# Design review: a minibinder against armadillo repeat-containing protein 7

The target is armadillo repeat-containing protein 7 from Ecdysozoa.

Target sequence: MFSTKKRLIERTGYNNVGRYDYLKLLSTEFKTTSSTDGKRQVLGNLANFAYDPVNYEYIRLLNIIDLFLCVLSDSDRILVRFSIGGICNLCSDPINKEYILRNRGVALVFSLLQSPDEETVLSAITTLMFLITDASRSEIITPAVIGQLEIFKNSTNKRIQNLAIIFLRDHCGEN

Starting binder sequence: MPQRLTARAFLPQPAPDDALYRITVDLDEDGFVTAVTARRIEDGEEIRLPPRAQMKLWSMTVEELEAHLAELEAAA

In silico complex, binder last:
């Protein structure tokens, strides 16, 4: 997650094309390539740009949030992992959060709690937490979500268990 | 008493800046994360970490967190 000084310098070098135009190229390539490896590489790069808020307006203009939401239902678990990772970072921004909530984001993210992929489940739990607002709470904190988190408290996966415990303690009335 | 762990780190890329931050993780008596903060060392400005960075820290055991923070400090 955290970067070194060397990595910072390397990434700056390849962004000389202009961020909007580069994101547009990546988005277009994802939609047009027939290569599974190509789709994975491009989507991974798109998800990485979701970490930097400077890109959020460009991501919205290019409908990349819609692209990520659409891919959450894909059969390729690597594509799904990258998409929920991108959504997870985007969802802390108030404008992005509202867009995700309006466009079936809660239902799509909830379905990922059944994933066999650890990173996908961790990102999904985290995304649900960051999507909670006064207005969205009743949509997110449901018997179904609570029930699944209670199952995760008994998980052999310690990372999933820890995150579920935190979610229940912080948002579901546990002290 | 809550436990507090710290390390210096650069933010994940692409990042808003290339500054060095102090990452602080507060833990309750049961070892669960209660707060994560990032403060720029140069001027003390506090920021929120990206949600994926917070997720990683929240999901770690105390032992994993200590090792991870030591790794970040060594790389800074």
């Amino acid at each position: 997650m955290f970067s070194t000084k060397k990595r910072l310098i390397e990434r700056t070098g390849y962004n000389n094309v202009g961020r909007y135009d580069y994101l547009k190229l990546l988005s277009t390539e994802f939609k047009t390539t027939s290569s599974t490896d190509g789709k994975r590489q491009v989507l991974g790069n798109l998800a990485n740009f979701a970490y930097d808020p400077v890109n959020y307006e460009y991501i919205r203009l290019l409908n990349i949030i819609d692209l990520f939401l659409c891919v959450l239902s894909d059969s390729d678990r690597i594509l799904v992992r990258f998409s929920i990772g991108g959504i997870c970072n985007l969802c802390s921004d108030p404008i992005n959060k509202e867009y995700i909530l309006r466009n079936r984001g809660v239902a799509l993210v909830f379905s990922l709690l059944q994933s066999p992929d650890e990173e996908t489940v961790l990102s999904a739990i985290t995304t649900l937490m960051f999507l909670i607002t006064d207005a969205s709470r009743s949509e997110i904190i449901t018997p179904a979500v609570i029930g699944q988190l209670e199952i995760f408290k008994n998980s052999t996966n310690k990372r999933i268990q820890n995150l579920a415990i935190i979610f229940l303690r912080d948002h579901c009335g546990e002290n | 008493m809550p436990q507090r762990l710290t390390a210096r780190a650069f933010l994940p890329q692409p990042a808003p800046d290339d500054a060095l931050y102090r990452i602080t993780v507060d833990l309750d008596e049961d070892g669960f994360v209660t707060a994560v903060t990032a403060r720029r060392i140069e001027d003390g400005e506090e920021i929120r970490l990206p949600p994926r960075a917070q997720m990683k820290l929240w999901s770690m055991t105390v032992e994993e967190l200590e090792a991870h923070l030591a790794e970040l400090e060594a790389a800074a």

All structures and effects described here were computed from models of the interface; none was measured by experiment.

## The face of the binder's first helix

The first candidate carried p.Pro51Arg, which seemed to diminish predicted affinity greatly against the baseline, the best design so far. Pro51 sits on the binder's first helix, where it rested against Cys88, Asn89, Ser92 and Phe130 of the target. With Arg51 the modelling gave no reliable placement. A long, charged side chain was probably a poor replacement for a compact, nonpolar one at this spot. The starting design remained the baseline.

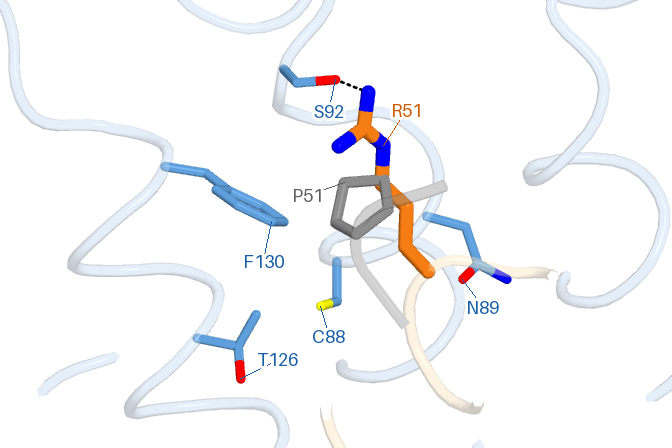
Close-up of p.Pro51Arg, with the old side chain in gray, the new one in orange and target residues Cys88, Asn89, Ser92, Thr126 and Phe130 in blue. In every panel, a dashed line is a polar contact in that particular model; some don't hold up in repeat predictions, and the text doesn't count them.

The next candidate carried p.Met55Gln. It seemed that this variant would bind the target more strongly than the baseline, by prediction. Met55, also on the first helix, had lain against the target's Leu122, Ser123 and Thr126. Gln55 kept Leu122 and Thr126 and added a hydrogen bond to Thr126, while the binder's Arg52 lost its own hydrogen bond to Ser123. The likely benefit was a polar group able to pair with a polar neighbor. Gln55 was carried forward.

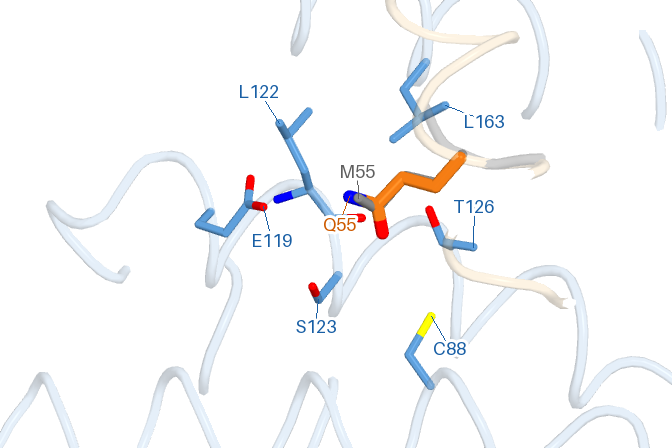
Close-up of p.Met55Gln beside target residues Cys88, Glu119, Leu122, Ser123, Thr126 and Leu163.

The same position was then changed again, by p.Gln55Val. In this variant, predicted recognition of the target was far poorer than in the baseline. Gln55 had touched Leu122 and Thr126 and hydrogen-bonded to Thr126; Val55 left the model without a dependable pose. Valine is shorter than either glutamine or the original methionine and cannot form that side-chain hydrogen bond, so lost reach and lost polarity may both have counted. The baseline kept Gln55.

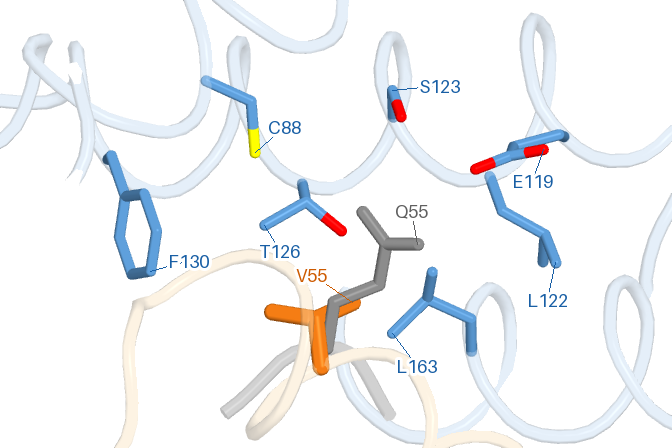
Close-up of p.Gln55Val beside target residues Cys88, Glu119, Leu122, Ser123, Thr126, Phe130 and Leu163.

Further along the helix, p.Trp58Phe seemed to diminish predicted affinity by a large margin. Trp58 had packed against Met129, Phe130, Leu163 and Ile166, a largely nonpolar patch of the target. Once phenylalanine replaced it, the binder could no longer be placed with confidence. Phenylalanine is still aromatic but smaller, which suggests that the patch needed tryptophan's full size. Trp58 stayed in the baseline.

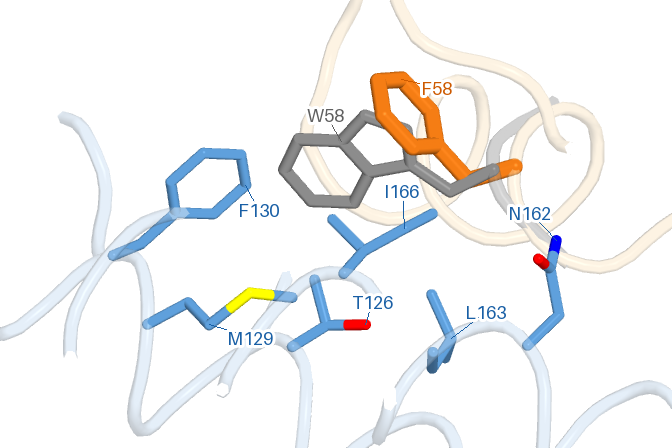
Close-up of p.Trp58Phe beside target residues Thr126, Met129, Phe130, Asn162, Leu163 and Ile166.

## The two ends of the helix

One candidate combined p.Pro50Asp and p.Met60Lys, in the loops at either end of the first helix. It seemed that the double variant would bind far less strongly than the baseline, by prediction. Pro50 had leaned on the target's Tyr51, and the backbone of Met60 had hydrogen-bonded to Asn162. Neither new residue had a trustworthy position in the model. Two charges arrived at once, so the damage cannot be assigned to either mutation. Both were dropped.

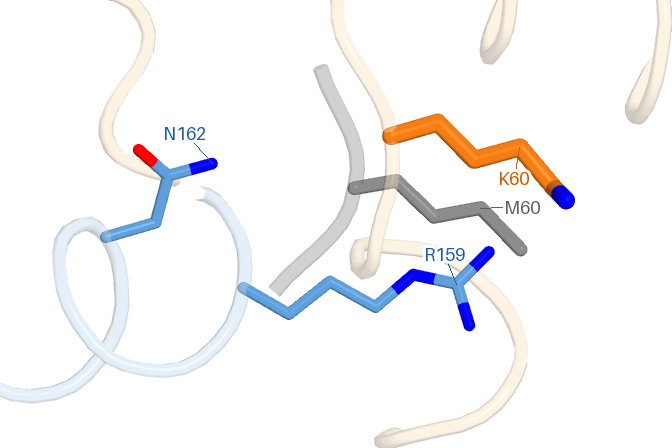
Close-up of p.Met60Lys, with the variant laid onto the earlier design's pose, beside target residues Arg159 and Asn162.

Another pair, p.Ala53Tyr and p.Ser59Asp, was tried on the first helix. In this double variant, predicted recognition of the target was far poorer than in the baseline. Ala53 had only grazed Met1 and Phe2 of the target, whereas Ser59 had sat against Arg159 and Leu163, with its backbone hydrogen-bonded to Asn162. The modelled pose became unreliable. Tyrosine's added bulk is one possible cause, but the mutations were not separated, and an acid near Arg159 might even have been expected to help. The baseline was unchanged.

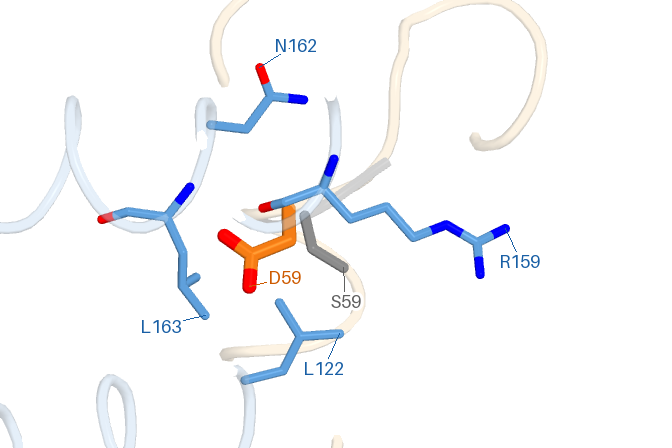
Close-up of p.Ser59Asp, with the variant laid onto the earlier design's pose, beside target residues Leu122, Arg159, Asn162 and Leu163.

## The loops beside the target's N-terminus

In the loop before the first helix, p.Arg48Glu seemed to enhance predicted affinity. Arg48 had made no lasting contact with the target, and Glu48 only brushed Phe2 and Phe130. The whole pose shifted, however, and the binder's Pro16 and Ile47 came to rest on Phe2. Removing a positive charge may have suited this region, though such light contacts explain little by themselves. Glu48 joined the baseline.

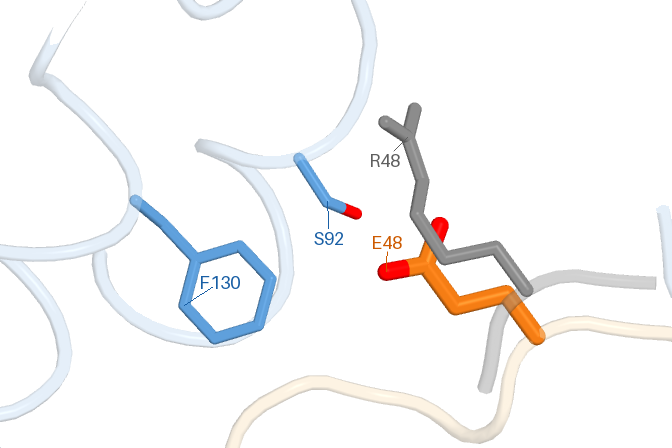
Close-up of p.Arg48Glu beside target residues Ser92 and Phe130.

An earlier loop was altered by p.Ala15Asp. It seemed that this variant would bind the target about as strongly as the baseline, by prediction. Ala15 had lightly touched the target's Asp52; Asp15 held no lasting contact, and Pro16 came away from Phe2. Like charges on Asp15 and Asp52 may have discouraged a closer approach, but little contact was at stake. Ala15 was retained.

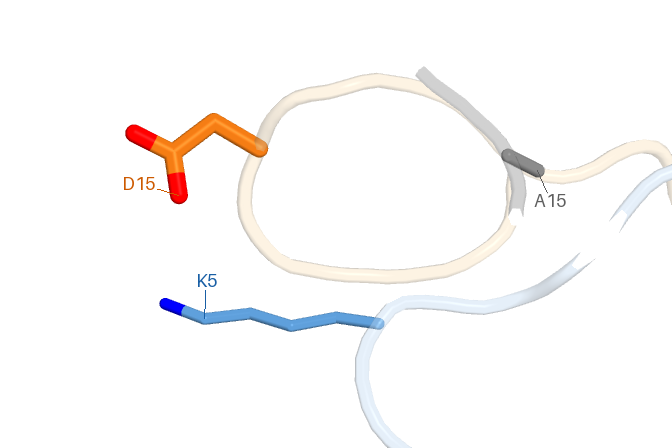
Close-up of p.Ala15Asp, with the old binder laid onto the new pose, beside target residue Lys5.

Position 48 was revisited with p.Glu48Leu. In this variant, predicted recognition of the target was about equal to that of the baseline. Glu48's faint contacts with Phe2 and Phe130 gave way to an equally faint one with Ser92, and both Pro16 and Ile47 lost their hold on Phe2. Because a neutral side chain did as well as an acidic one, a negative charge was probably not essential here. The baseline kept Glu48.

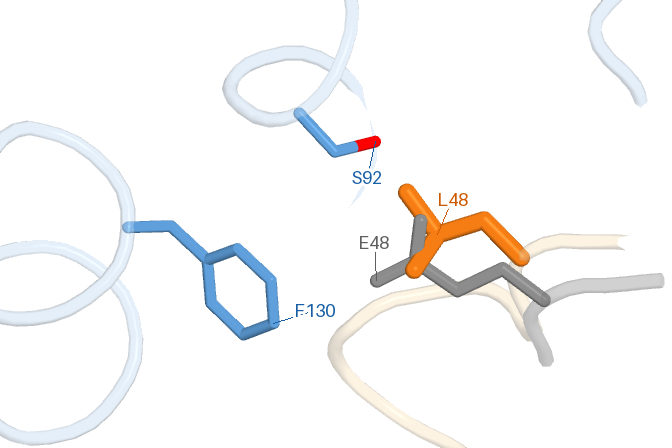
Close-up of p.Glu48Leu beside target residues Ser92 and Phe130.

## The second helix and the position 32 loop

On the binder's second helix, p.Glu64Lys seemed to diminish predicted affinity greatly. Glu64 had formed a salt bridge with the target's Arg159. Lysine reversed the charge, and no credible pose emerged. Repulsion between two positive side chains, in place of attraction, is the simplest explanation. Glu64 stayed.

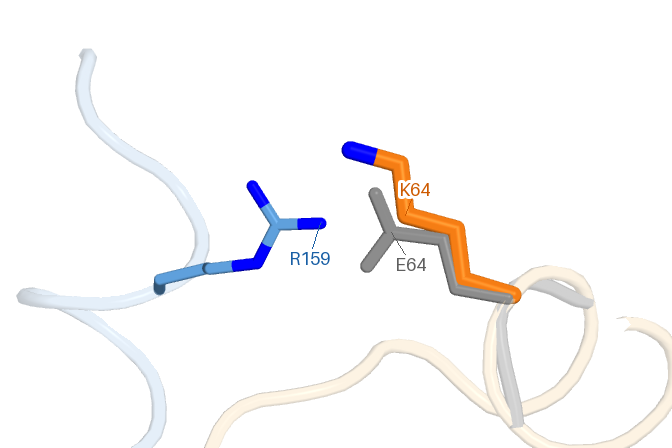
Close-up of p.Glu64Lys, with the variant laid onto the earlier design's pose, beside target residue Arg159.

In the loop at position 32, the candidate carried p.Phe32Ile. It seemed that this variant would bind the target more strongly than the baseline, by prediction. Phe32 had rested on Asn162 and Ile165, while Ile32 settled on Ile165 and Ile166. Elsewhere, the binder's Pro14 gained Tyr51 and Thr61 gained Lys158, but Asp28 lost its salt bridge with Arg169 and Pro50 its contact with Tyr51. A compact aliphatic side chain may simply have matched the two isoleucines better. Ile32 was carried forward.

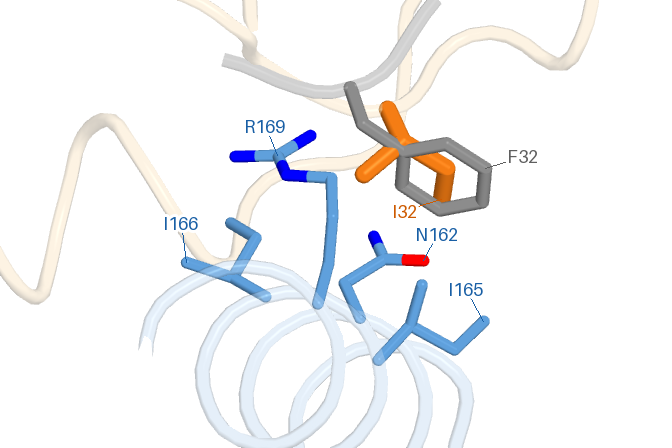
Close-up of p.Phe32Ile beside target residues Asn162, Ile165, Ile166 and Arg169.

## Position 52 and the binder's third strand

The next candidate paired p.Val36Ile, on the third strand, with p.Arg52Met, on the first helix. In this double variant, predicted recognition of the target was improved over the baseline. Residue 36 made no lasting contact before or after. Arg52 had packed on Gly85, Cys88 and Asn89 and formed a salt bridge with Glu119. Met52 gave up that bridge but added contacts with Tyr51 and Ser123, plus a hydrogen bond from its backbone to Asn89. Nearby, Pro14 moved from Tyr51 to Asn48, Pro16 reached Asp52 and Pro50 regained Tyr51. Wider nonpolar packing at position 52 may have outweighed the lost charge pair, but the two mutations were never tested apart. Both entered the baseline.

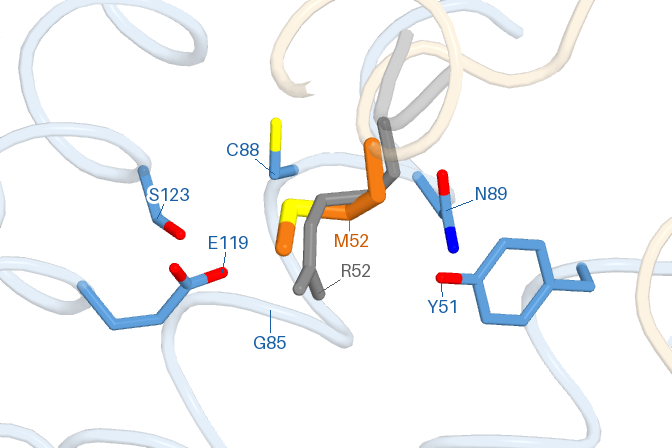
Close-up of p.Arg52Met beside target residues Tyr51, Gly85, Cys88, Asn89, Glu119 and Ser123.

At the same helix position, p.Met52Phe seemed to diminish predicted affinity. The backbone hydrogen bond to Asn89 survived, but Phe52 packed only on Tyr51, losing Met52's contacts with Gly85, Cys88, Asn89 and Ser123. Pro16 also left Asp52. The rigid ring probably fitted this surface less well than methionine's flexible chain. Met52 remained.

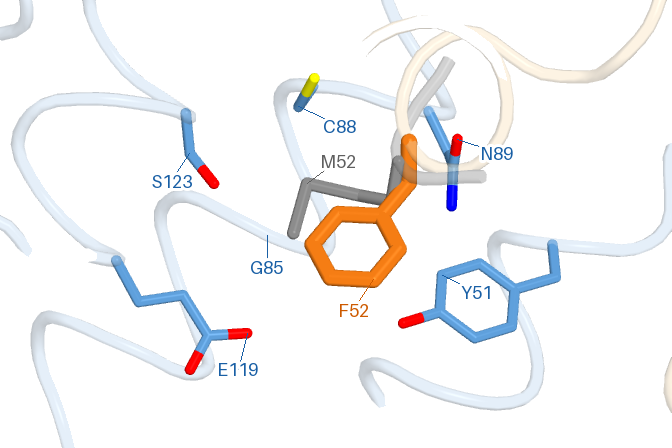
Close-up of p.Met52Phe beside target residues Tyr51, Gly85, Cys88, Asn89, Glu119 and Ser123.

## The outer loops

Just before the first helix, the mutation was p.Ile47Ser. It seemed that this variant would bind the target about as strongly as the baseline, by prediction. Ile47 had made only slight contact with Phe2, and Ser47 made none that lasted. With so little to lose, a smaller polar residue was probably tolerated. The baseline kept Ile47.

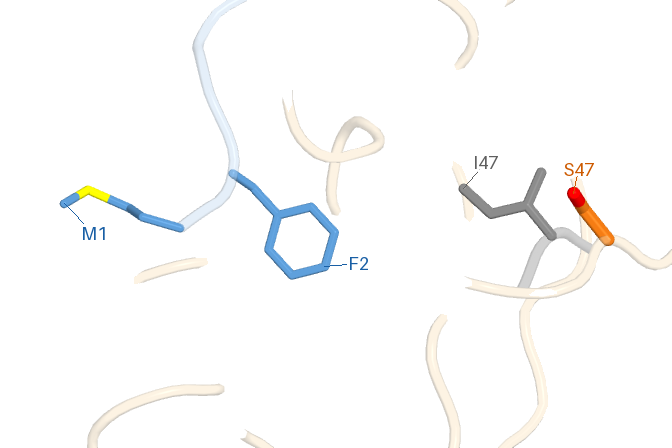
Close-up of p.Ile47Ser beside target residues Met1 and Phe2.

The loop at position 16 was tested with p.Pro16Asp. In this variant, predicted recognition of the target was about equal to that of the baseline. Pro16 had rested on the target's Asp52, a contact that Asp16 lost, and neighboring Pro14 let go of Asn48. Two acids would be expected to avoid each other, yet the contact appears to have been worth little. Pro16 was retained.

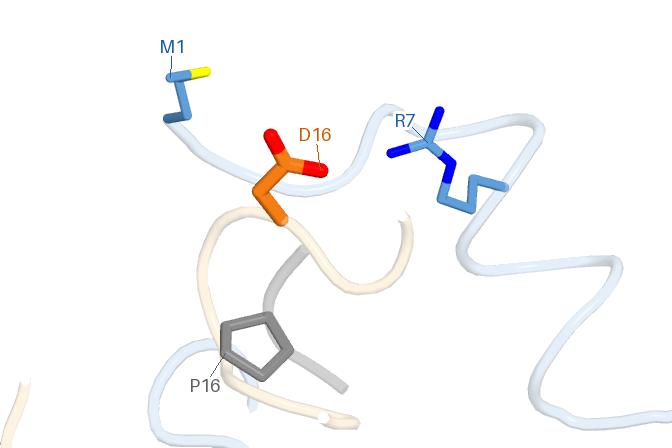
Close-up of p.Pro16Asp, with the old binder laid onto the new pose, beside target residues Met1 and Arg7.

In the loop at position 45, p.Glu45Gln seemed to leave predicted affinity intact. Glu45 had just reached Thr4; Gln45 had no lasting contact, and Pro16 again lost Asp52. Removing the charge probably mattered little because the residue sat at the margin of the interface. Glu45 stayed.

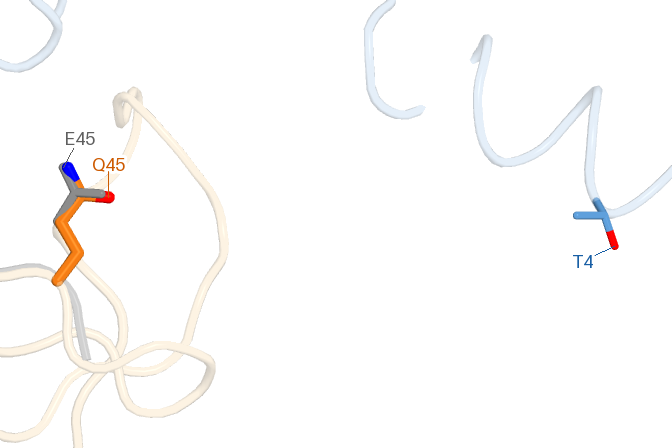
Close-up of p.Glu45Gln beside target residue Thr4.

## Return to positions 58 and 32

The first helix was probed again with p.Trp58Thr. It seemed that this variant would bind the target far less strongly than the baseline, by prediction. Trp58 had covered Met129, Phe130, Leu163 and Ile166. Thr58 made only weak contact with Asn162, Leu163 and Ile166, while Pro16 lost Asp52 and Met52 lost Tyr51. A small, partly polar side chain probably left much of the nonpolar patch uncovered. Trp58 was kept.

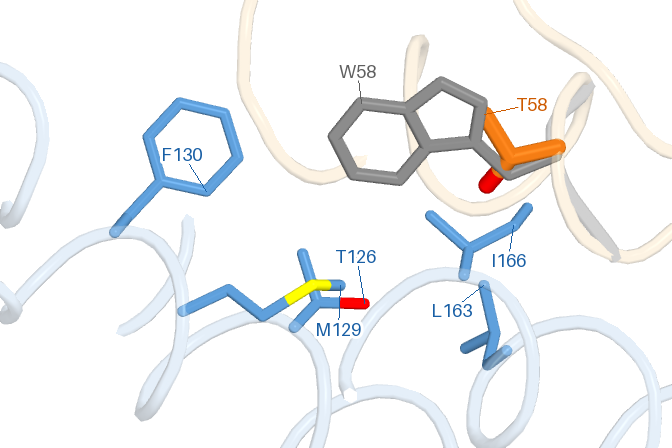
Close-up of p.Trp58Thr beside target residues Thr126, Met129, Phe130, Leu163 and Ile166.

Position 32 was also revisited, with p.Ile32Trp. In this variant, predicted recognition of the target was far poorer than in the baseline. Trp32 touched Asn162 and Ile165 but lost Ile166, and Thr61 lost Lys158. The large aromatic ring was probably too bulky where isoleucine had fitted. The baseline kept Ile32.

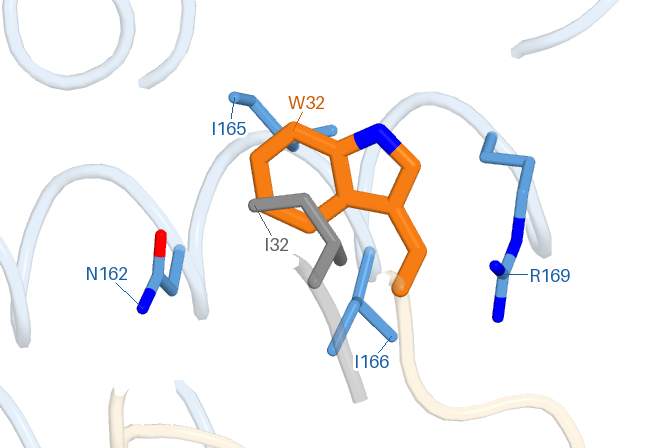
Close-up of p.Ile32Trp beside target residues Asn162, Ile165, Ile166 and Arg169.

## The best design

The overall best was therefore the baseline carrying Ile32, Ile36, Glu48, Met52 and Gln55, predicted to bind far better than the starting design.

Best binder sequence: MPQRLTARAFLPQPAPDDALYRITVDLDEDGIVTAITARRIEDGEEIELPPMAQQKLWSMTVEELEAHLAELEAAA

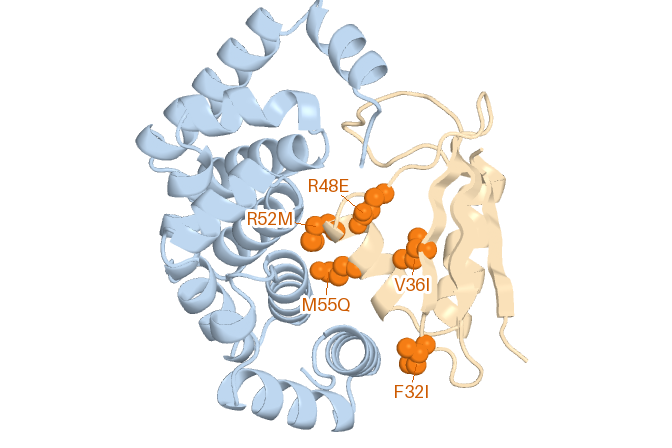
The whole complex, with the target in pale blue, the binder in pale orange and the side chains that differ from the start shown as orange spheres.

## What this target wants from a binder

The predictions favor a first helix that lies closely on the target. Position 58 should be tryptophan, since both phenylalanine and threonine cost a great deal against the patch of Met129, Phe130, Leu163 and Ile166. Position 51 suits compact proline and not arginine. Position 55 wants a side chain with reach, preferably one that can hydrogen-bond near Ser123 and Thr126: glutamine beat methionine, and valine failed badly. At position 52, methionine outdid phenylalanine; its advantage over arginine is less certain, because Val36 changed at the same time.

Position 32 favors isoleucine beside Ile165 and Ile166, with phenylalanine weaker and tryptophan much worse. Position 64 needs an acid facing Arg159, and lysine there should be avoided.

The outer loops are more forgiving. Positions 15, 16, 45 and 47 each accepted a change at little predicted cost, and position 48 did equally well with glutamate or leucine, both better than or level with what came before. Caution is still due at positions 50, 53, 59 and 60, where paired mutations did great predicted harm without showing which partner was responsible.